The target is polyamine aminopropyltransferase.

Target sequence: MIQTEEFGNMLLLDGMVMTTEKDEFVYHEMIVYVPLYTHPNPQKVLVVGGGDGGTIREVLKHPSVTNVVQVKIDEKVVEYSKQHLPNIASEYSNPRVELSVGDGFMHILNSEDEYDVILVDSTEPVGPAANLFTKGFYAGISKALKENSIFVAQTDNPWFKGDLIRDAIHDTKEIFPIARLYTCNIPTYPSGLWTFTLGAKTHDPLDVNVSRFFDLDTKNYTPELHKASFVLPKFV

Starting nanobody, numbered sequentially along the chain: QVQLVESGGGLVQPRGSLRLSCAASGFTSDILLFSWYRQAPGKEREMVSTIILENGYPNYSDSVKGRFTISRDNAKNTVYLHMNSLKPEDTAVYYCNAISKKSSPWGQGTQVTVSS

Predicted complex (target, then binder):
């Protein structure tokens, strides 16, 4: 039986870490900053998964964020990342971070009107995979979100997971008045092209106010790239 | 709107069994999942079990896994919680919750008491 989170990449990459320090910023900046700069005042953020700590690191850079809750099944993934990926796991000791051990799916269903932004960064095992691709789950996310709030889930690559992506965006459209798909290019991910599904109750990511983008200390994310990331190839 | 009515609670001896029912009425076609929660005296409400209607997949909290089973009767818009091997710590008010596209209604609750 292979360890899923601590050693998941070792069999596939001959001992190489699943996340690489060279290009992780692309994924982490895009999953975080698109929704955080769409929301006018994001204060409380839920991260489901994100065991390497990169998502938390980027969330904490937003000046409005006061509390980050991360839900993970196994604390040992956090300890592994602290030891072996310190530049990515740099913010786990930040007093604004609350680590909750448990099932992210169940955590969301236990929450109501609590979060400004929910990020489903499914690098962690969270219930059976089928639960994560259901209208019921997206409705649960909507319940856990405050009014005027936003979620983003990573939804894999369009070359091999096209049906999954289409179902996710369709189901999100049934729950959220604003549902959009955006992409980024991550050299070390399969196919290099990765998608995110966004659902929002009020604020459209295409109508962002660029004046809120003061002096961003980013390597990939820009106001221009934010908007451009929603321009999709026809086959997607 | 969706209304939920729980039934089947009562007093039971340790290691006994009960079956709770949650009957849904009203605009039930919008329901996407059902959940059972419980609240013991002096404690916060906690999730016990959930079932996603789209795929029928059940989930359980660690405290009840292996002892409780959630199931559904599609024709009756009714969800059941089959509770076996009951313990005194299972004593609580049990609430049914549904999540639909636009609302998350609650039932009024049914008391389960496991004598010590």
């Amino acid at each position: 039986m292979i360890q899923t989170e601590e050693f998941g990449n070792m069999l596939l990459l001959d001992g190489m870490v699943m996340t690489t320090e060279k290009d992780e910023f692309v994924y982490h900046e895009m999953i975080v900053y698109v929704p955080l700069y769409t929301h006018p005042n994001p204060q409380k953020v839920l991260v489901v998964g994100g065991g390497d700590g990169g998502t938390i690191r980027e969330v904490l850079k937003h000046p409005s964020v006061t509390n980050v809750v991360q839900v993970k099944i196994d604390e040992k993934v956090v300890e592994y990342s602290k030891q072996h990926l310190p530049n990515i796991a740099s913010e786990y000791s930040n007093p604004r971070v609350e680590l909750s051990v448990g099932d992210g799916f169940m955590h969301i269903l236990n929450s109501e009107d609590e979060y400004d932004v929910i990020l489903v960064d499914s690098t962690e095992p969270v219930g059976p995979a089928a639960n994560l691709f259901t209208k019921g789950f997206y409705a649960g996310i909507s319940k856990a979100l405050k009014e005027n709030s936003i979620f983003v889930a990573q939804t894999d690559n369009p070359w091999f997971k096209g049906d999954l992506i289409r179902d996710a965006i369709h189901d999100t459209k049934e729950i959220f008045p604003i549902a959009r798909l955006y992409t980024c290019n991550i050299p070390t991910y399969p196919s290099g092209l990765w998608t995110f599904t966004l659902g929002a109750k009020t604020h459209d990511p295409l109508d962002v106010n660029v004046s809120r983008f003061f002096d961003l200390d980013t390597k990939n994310y820009t106001p221009e790239l934010h908007k451009a990331s929603f321009v999709l190839p026809k086959f997607v | 709107q969706v209304q939920l009515v729980e039934s089947g609670g009562g007093l039971v001896q340790p290691r006994g069994s009960l079956r709770l029912s949650c009957a849904a009425s009203g605009f039930t076609s919008d329901i996407l999942l059902f959940s059972w929660y419980r609240q013991a005296p002096g404690k916060e409400r906690e999730m016990v079990s959930t079932i996603i209607l789209e795929n029928g997949y059940p989930n359980y909290s660690d405290s009840v896994k292996g002892r409780f089973t959630i199931s559904r009767d599609n024709a009756k818009n009714t969800v059941y919680l089959h509770m076996n091997s009951l313990k005194p710590e299972d004593t609580a008010v049990y609430y049914c919750n549904a999540i639909s596209k636009k609302s998350s209604p609650w039932g009024q609750g049914t008391q389960v008491t496991v004598s010590s």

All structures and outcomes described here are computed, and none is measured.

## Trial 1: T50I + S104A

Binder T50, in CDR2, rests against target F105 and L109, while S104, in CDR3, lies against target K143. The pair of substitutions is predicted to be harmful, so the starting design remains the parent sequence.

I50 adds contact with target M106, but A104 hardly reaches K143, and the backbone of binder framework residue M47 loses its hydrogen bond to target N110. These losses may outweigh the extra nonpolar contact.

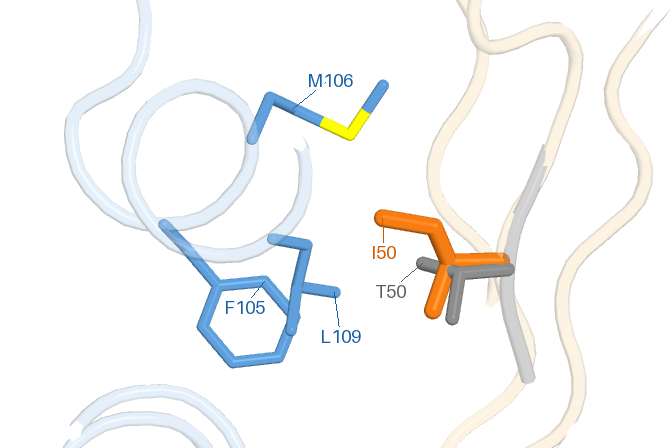
T50I beside target F105, M106 and L109, with the old side chain gray, the new one orange and target residues blue. In every panel, a dashed line is a polar contact in that particular model; a bond that most other predictions lack is treated as absent in the text.

## Trial 2: L32W + I52K

L32, in CDR1, touches target K135 and G136, and I52, in CDR2, sits against target F105, N131 and T134. The modelled interaction gets much weaker, and both substitutions are dropped.

The variant has no reliable placement on the target, so its contacts cannot be read. A bulky indole or a long, positively charged lysine may fit poorly here.

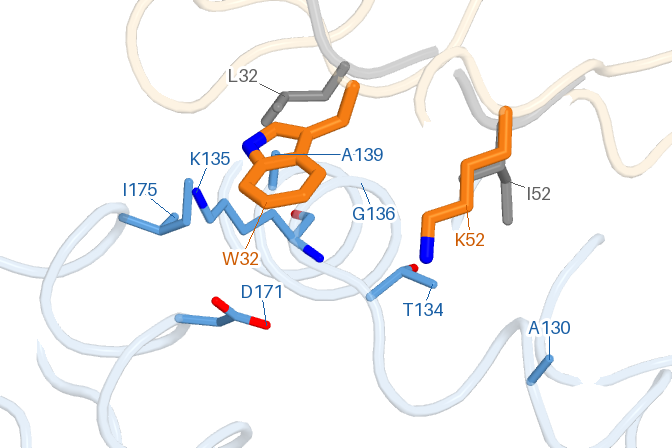
I52K + L32W superimposed on the parent's pose, near target T134, K135, G136 and A139.

## Trial 3: I52F + Y57G

Both positions are in CDR2, where I52 meets target F105, N131 and T134, and Y57 covers target P128 and N131. This variant is inferior by the score and is set aside.

F52 keeps the isoleucine's partners and adds target G136. The G57 backbone and binder N59 hydrogen-bond to target N131, but the tyrosine's packing is gone. Binder L33 also leaves target L109, and binder E54 leaves target T134. The new hydrogen bonds apparently do not repay the disturbed packing.

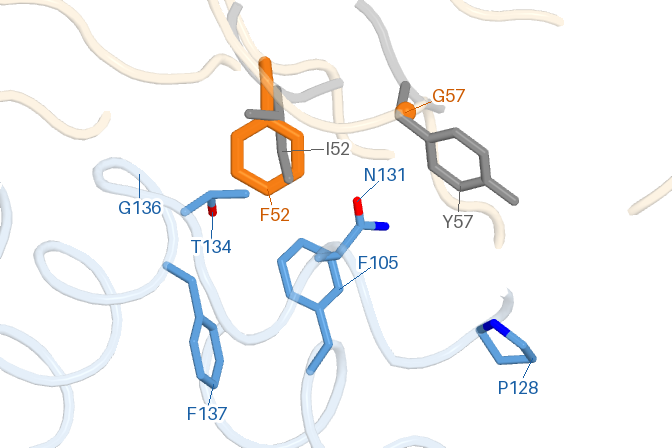
I52F + Y57G with target F105, P128, N131, T134 and G136.

## Trial 4: I52W + Y57S + N97Y + S100M

Binder I52 and Y57 lie against the patch around target N131. In CDR3, N97 only grazes target K143, and S100 grazes target A139. The combination is predicted to be very harmful, and the parent sequence stays.

No dependable binding geometry emerges. Crowding by tryptophan at 52 is plausible, but it cannot be separated from the other changes.

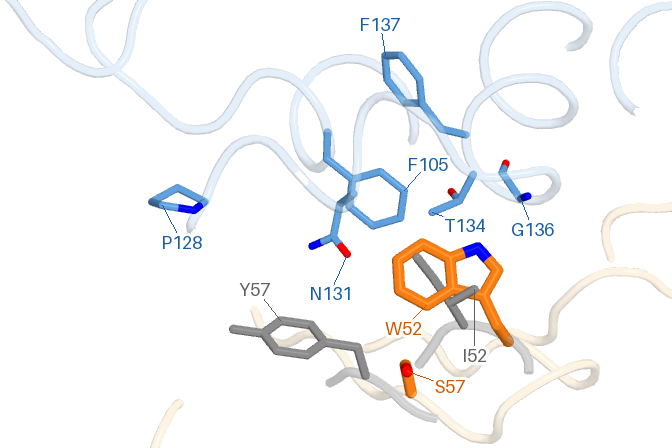
I52W + Y57S near target F105, P128, N131 and T134.

## Trial 5: L32Y + N55V + Y57S + I99A

Binder L32 contacts target K135 and G136. In CDR2, N55 skims target A130, N131 and T134, and Y57 covers P128 and N131. I99, in CDR3, rests on target A139 and K143. By the score, the variant is far inferior, and it is discarded.

The complex is too uncertain to interpret. Shortening the side chains at 57 and 99 could remove useful packing surface.

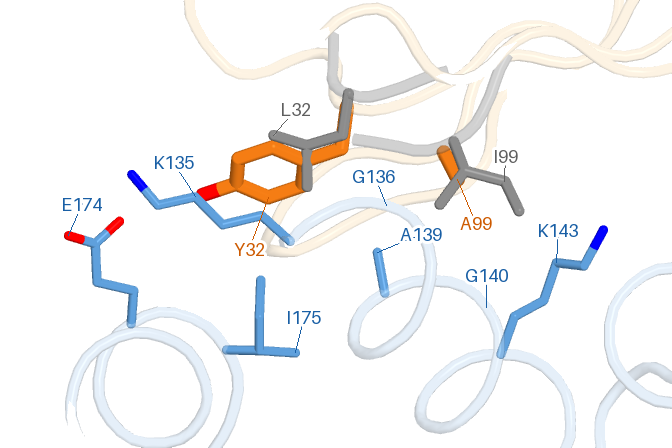
L32Y + I99A near target K135, G136, A139 and K143.

## Trial 6: F34I + K101A

F34, in CDR1, has no consistent target contact. K101, in CDR3, forms a salt bridge with target E174 and leans on I175. The substitutions are predicted to be harmless but bring no gain, so the parent sequence is unchanged.

I34 also stays clear of the target, and A101 only brushes E174 and I175. The salt bridge seems dispensable, perhaps because water competes well for these charges.

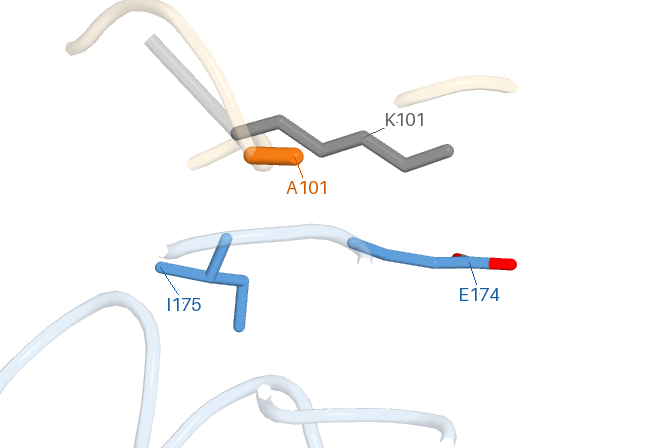
K101A beside target E174 and I175.

## Trial 7: Y57Q + I99E

Binder Y57 lies over target P128 and N131, and binder I99 over target A139 and K143. With these substitutions the modelled interaction gets far weaker, and neither is kept.

E99 makes a salt bridge with K143 but gives up the isoleucine's packing, while Q57 scarcely reaches N131. An ion pair is probably a poor exchange for that packing, since a partly buried carboxylate must shed water. Either substitution could account for much of the loss.

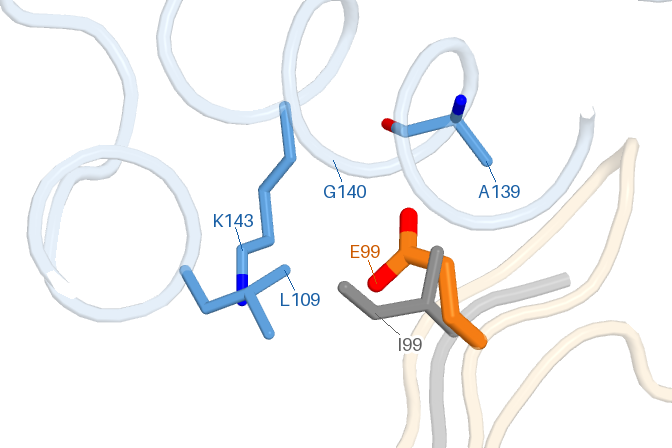
I99E with target L109, A139, G140 and K143.

## Trial 8: E54Q + S100I

E54, in CDR2, touches target T134 and hydrogen-bonds to the K135 backbone, close to the like charge of target D171. Binder S100 grazes target A139. The modelled interaction is essentially unchanged, and the parent sequence stands.

Q54 preserves the packing and hydrogen bond without the charge, and I100 finds no lasting contact. Repulsion from D171 therefore appears to cost little.

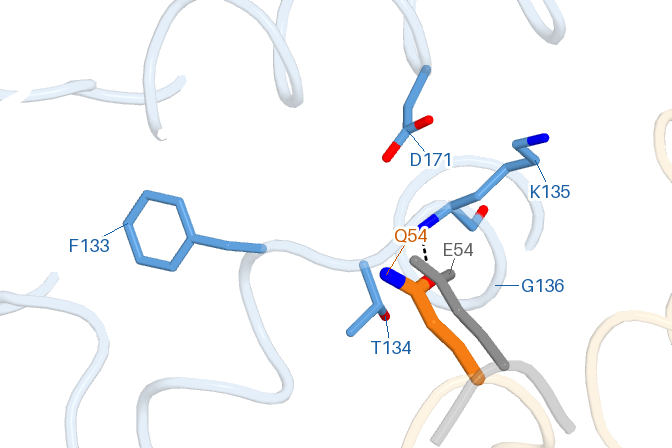
E54Q near target T134, K135 and D171.

## Trial 9: L33Y + I52R + I99F + S104P

L33, in CDR1, contacts target L109 and G136, and binder I52 meets target F105, N131 and T134. Binder I99 and S104 both touch target K143, with I99 also on A139. Together the changes are predicted to be strongly harmful, and none carries forward.

The nanobody cannot be placed with confidence. Enlarging several packed side chains may overfill the interface, and proline may distort CDR3.

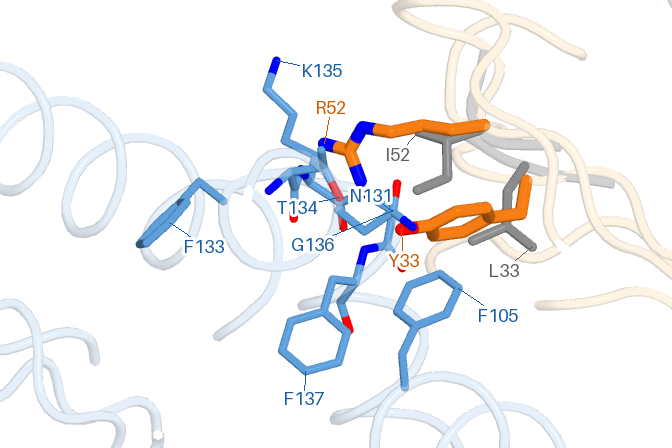
I52R + L33Y superimposed on the parent's pose, near target F105, N131, T134 and G136.

## Trial 10: I52D + K101A

Binder I52 sits against target F105, N131 and T134, while binder K101 pairs with target E174 and touches I175. The modelled interaction gets stronger, and this variant becomes the parent sequence.

D52 both touches and hydrogen-bonds to T134, whereas A101 only brushes target A139, E174 and I175. Because K101A makes little difference alongside F34I in trial 6, I52D is the likelier contributor, though it is not tested alone. A short hydrogen-bond acceptor may suit the space beside the threonine.

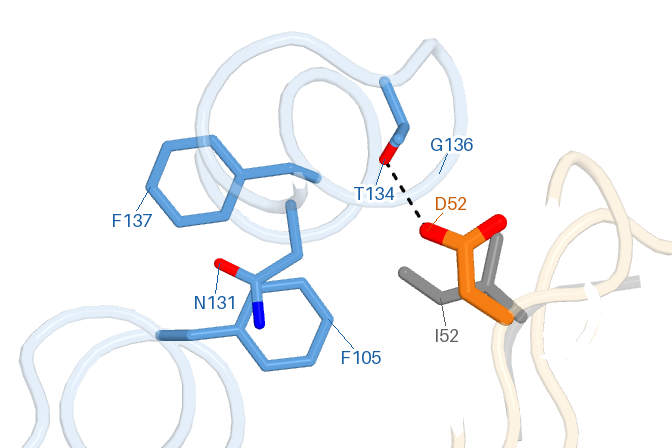
I52D with target F105, N131, T134 and G136.

## Trial 11: E54N + Y57T

Binder E54 still touches target T134 and bonds to the K135 backbone, but binder Y57 now only skims target N131. The variant is level with the parent sequence by the score and is not adopted.

N54 loses steady contact, and T57 remains marginal. Binder D52 lets go of target T134 and binder N59 of target M106, while framework Y37 gains packing against target L109. These contacts do not readily explain the even outcome.

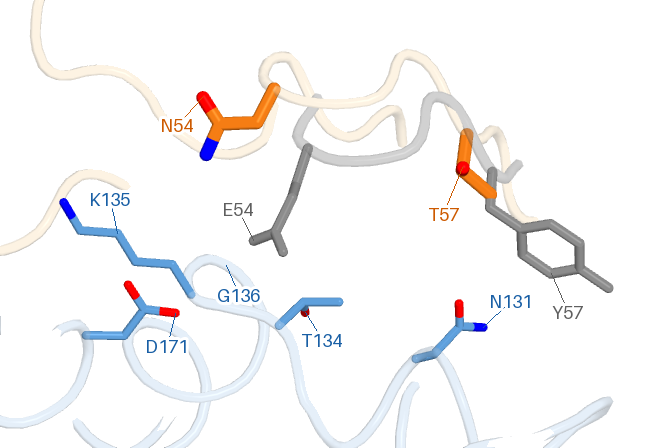
E54N + Y57T near target N131, T134, K135 and D171.

## Trial 12: L32P + N59D

Binder L32 rests on target K135 and G136, and N59, in CDR2, on target F105 and M106. The modelled interaction gets weaker, so the pair is dropped.

P32 keeps the leucine's partners. D59 retains M106, loses F105 and brings a negative charge near target D103. Packing also shifts elsewhere, with binder D52 and E54 no longer lying snugly against target T134. Charge repulsion is a plausible cause, although proline could also reshape CDR1.

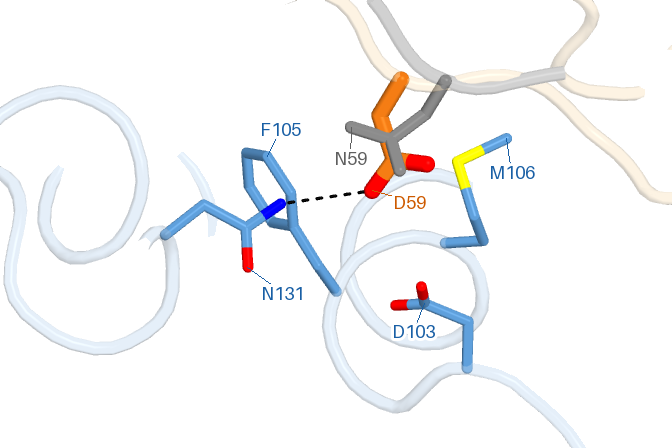
N59D beside target D103, F105 and M106.

## Trial 13: N59L + S104W

Binder N59 contacts target F105 and M106, while binder S104 now hardly reaches target K143. This pair is predicted to be helpful, and both substitutions enter the parent sequence.

W104 lies against K143 and hydrogen-bonds to target E112, and L59 touches only F105. Binder L33 trades target L109 for F105, which binder T50 leaves. Tryptophan may suit this site because its ring can cover the lysine's hydrocarbon stem while its NH meets the glutamate, but its share of the gain is not isolated.

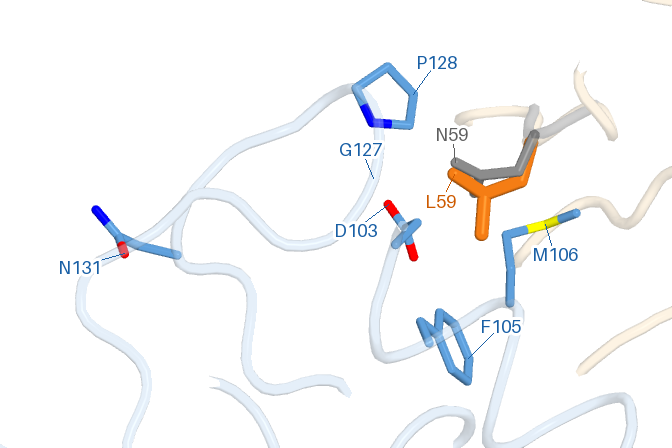
N59L with target D103, F105, M106 and N131.

## Trial 14: T50R + N55D

In CDR2, T50 now rests on target L109, and N55 grazes target T134. The result is inferior by the score, and the parent sequence is retained.

R50 touches both F105 and L109 of the target, and D55 stays peripheral. Placing a charge against this nonpolar patch may be costly. Since uncharged isoleucine at 50 also belongs to an inferior variant, size may matter as well.

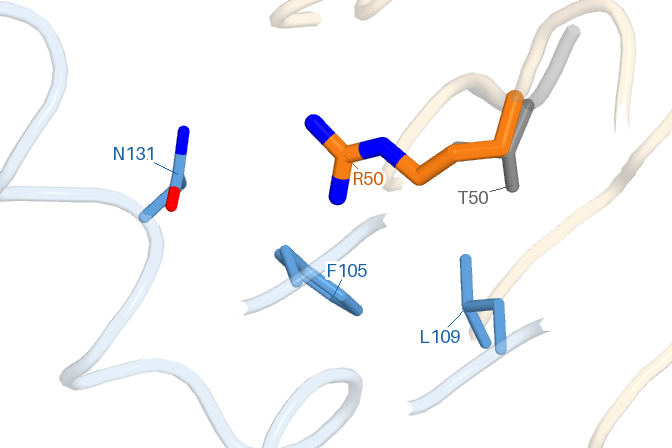
T50R near target F105, L109 and N131.

## Trial 15: L33V + F34I + L59N + S100L

Binder L33 contacts target F105 and G136, and binder L59 also touches F105. Binder F34 has no regular target partner, and S100 skims target A139. The variant is superior by the score and becomes the parent sequence.

V33 keeps the leucine's partners, the restored N59 meets target M106, and I34 and L100 add no firm contact. Binder D52 gains target F105, while binder M47 exchanges its hydrogen bond to target N110 for packing. No single contact explains the gain, which may reflect subtly better seating of the loops. Leucine at 59 appears unnecessary.

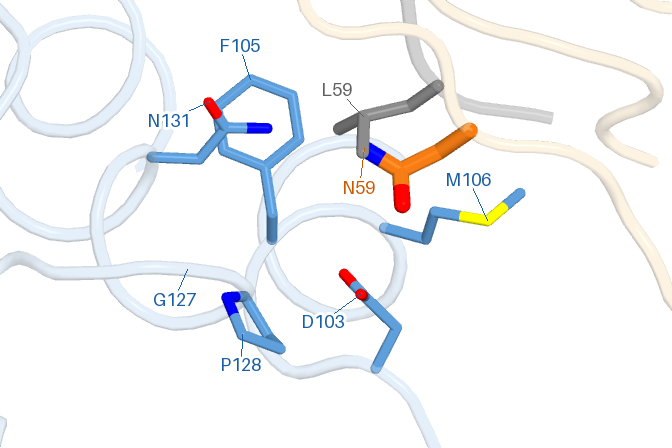
L59N beside target D103, F105, M106 and N131.

## The resulting design

The best design is that of trial 15, which carries L33V + F34I + I52D + S100L + K101A + S104W relative to the start. It is far superior to the starting nanobody by the score, and its interface is predicted with confidence.

Final sequence: QVQLVESGGGLVQPRGSLRLSCAASGFTSDILVISWYRQAPGKEREMVSTIDLENGYPNYSDSVKGRFTISRDNAKNTVYLHMNSLKPEDTAVYYCNAILAKSWPWGQGTQVTVSS

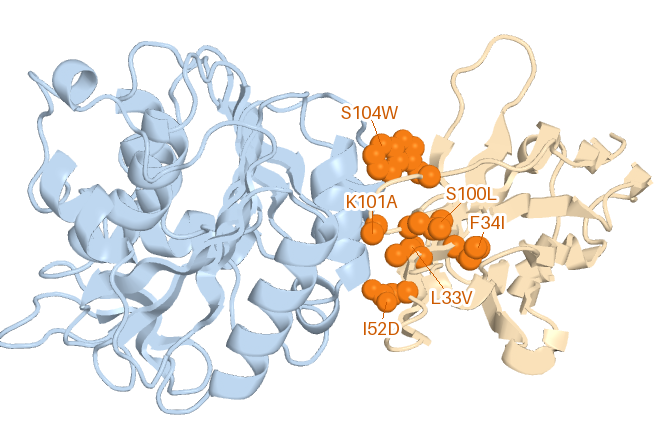
The whole final complex, with the target pale blue, the binder pale orange and side chains that differ from the start as orange spheres.

## What this target wants

The predictions favor modestly sized, largely nonpolar side chains against the target's helices. Binder V33, M47 and T50 cover the patch formed by target F105, M106 and L109, and binder Y37 hydrogen-bonds to the L109 backbone. Binder L32 covers target K135 and G136, and binder I99 covers target A139 and K143.

Around this packing, the favored designs place a short acceptor, aspartate, at binder position 52 beside target T134, and a tryptophan at 104 against target K143 and E112. Glutamate or glutamine at binder 54 can bond to the target K135 backbone, and an uncharged residue seems preferable at binder 59, near target D103. The salt bridge from binder 101 appears optional.

The predictions disfavor variants with large or positive residues at binder 52, larger residues at 50, aromatic rings at 32 or 33, aspartate at 59, or alanine, glutamate or phenylalanine in place of I99. Each of these is tested alongside other substitutions, so the individual warnings remain inferences.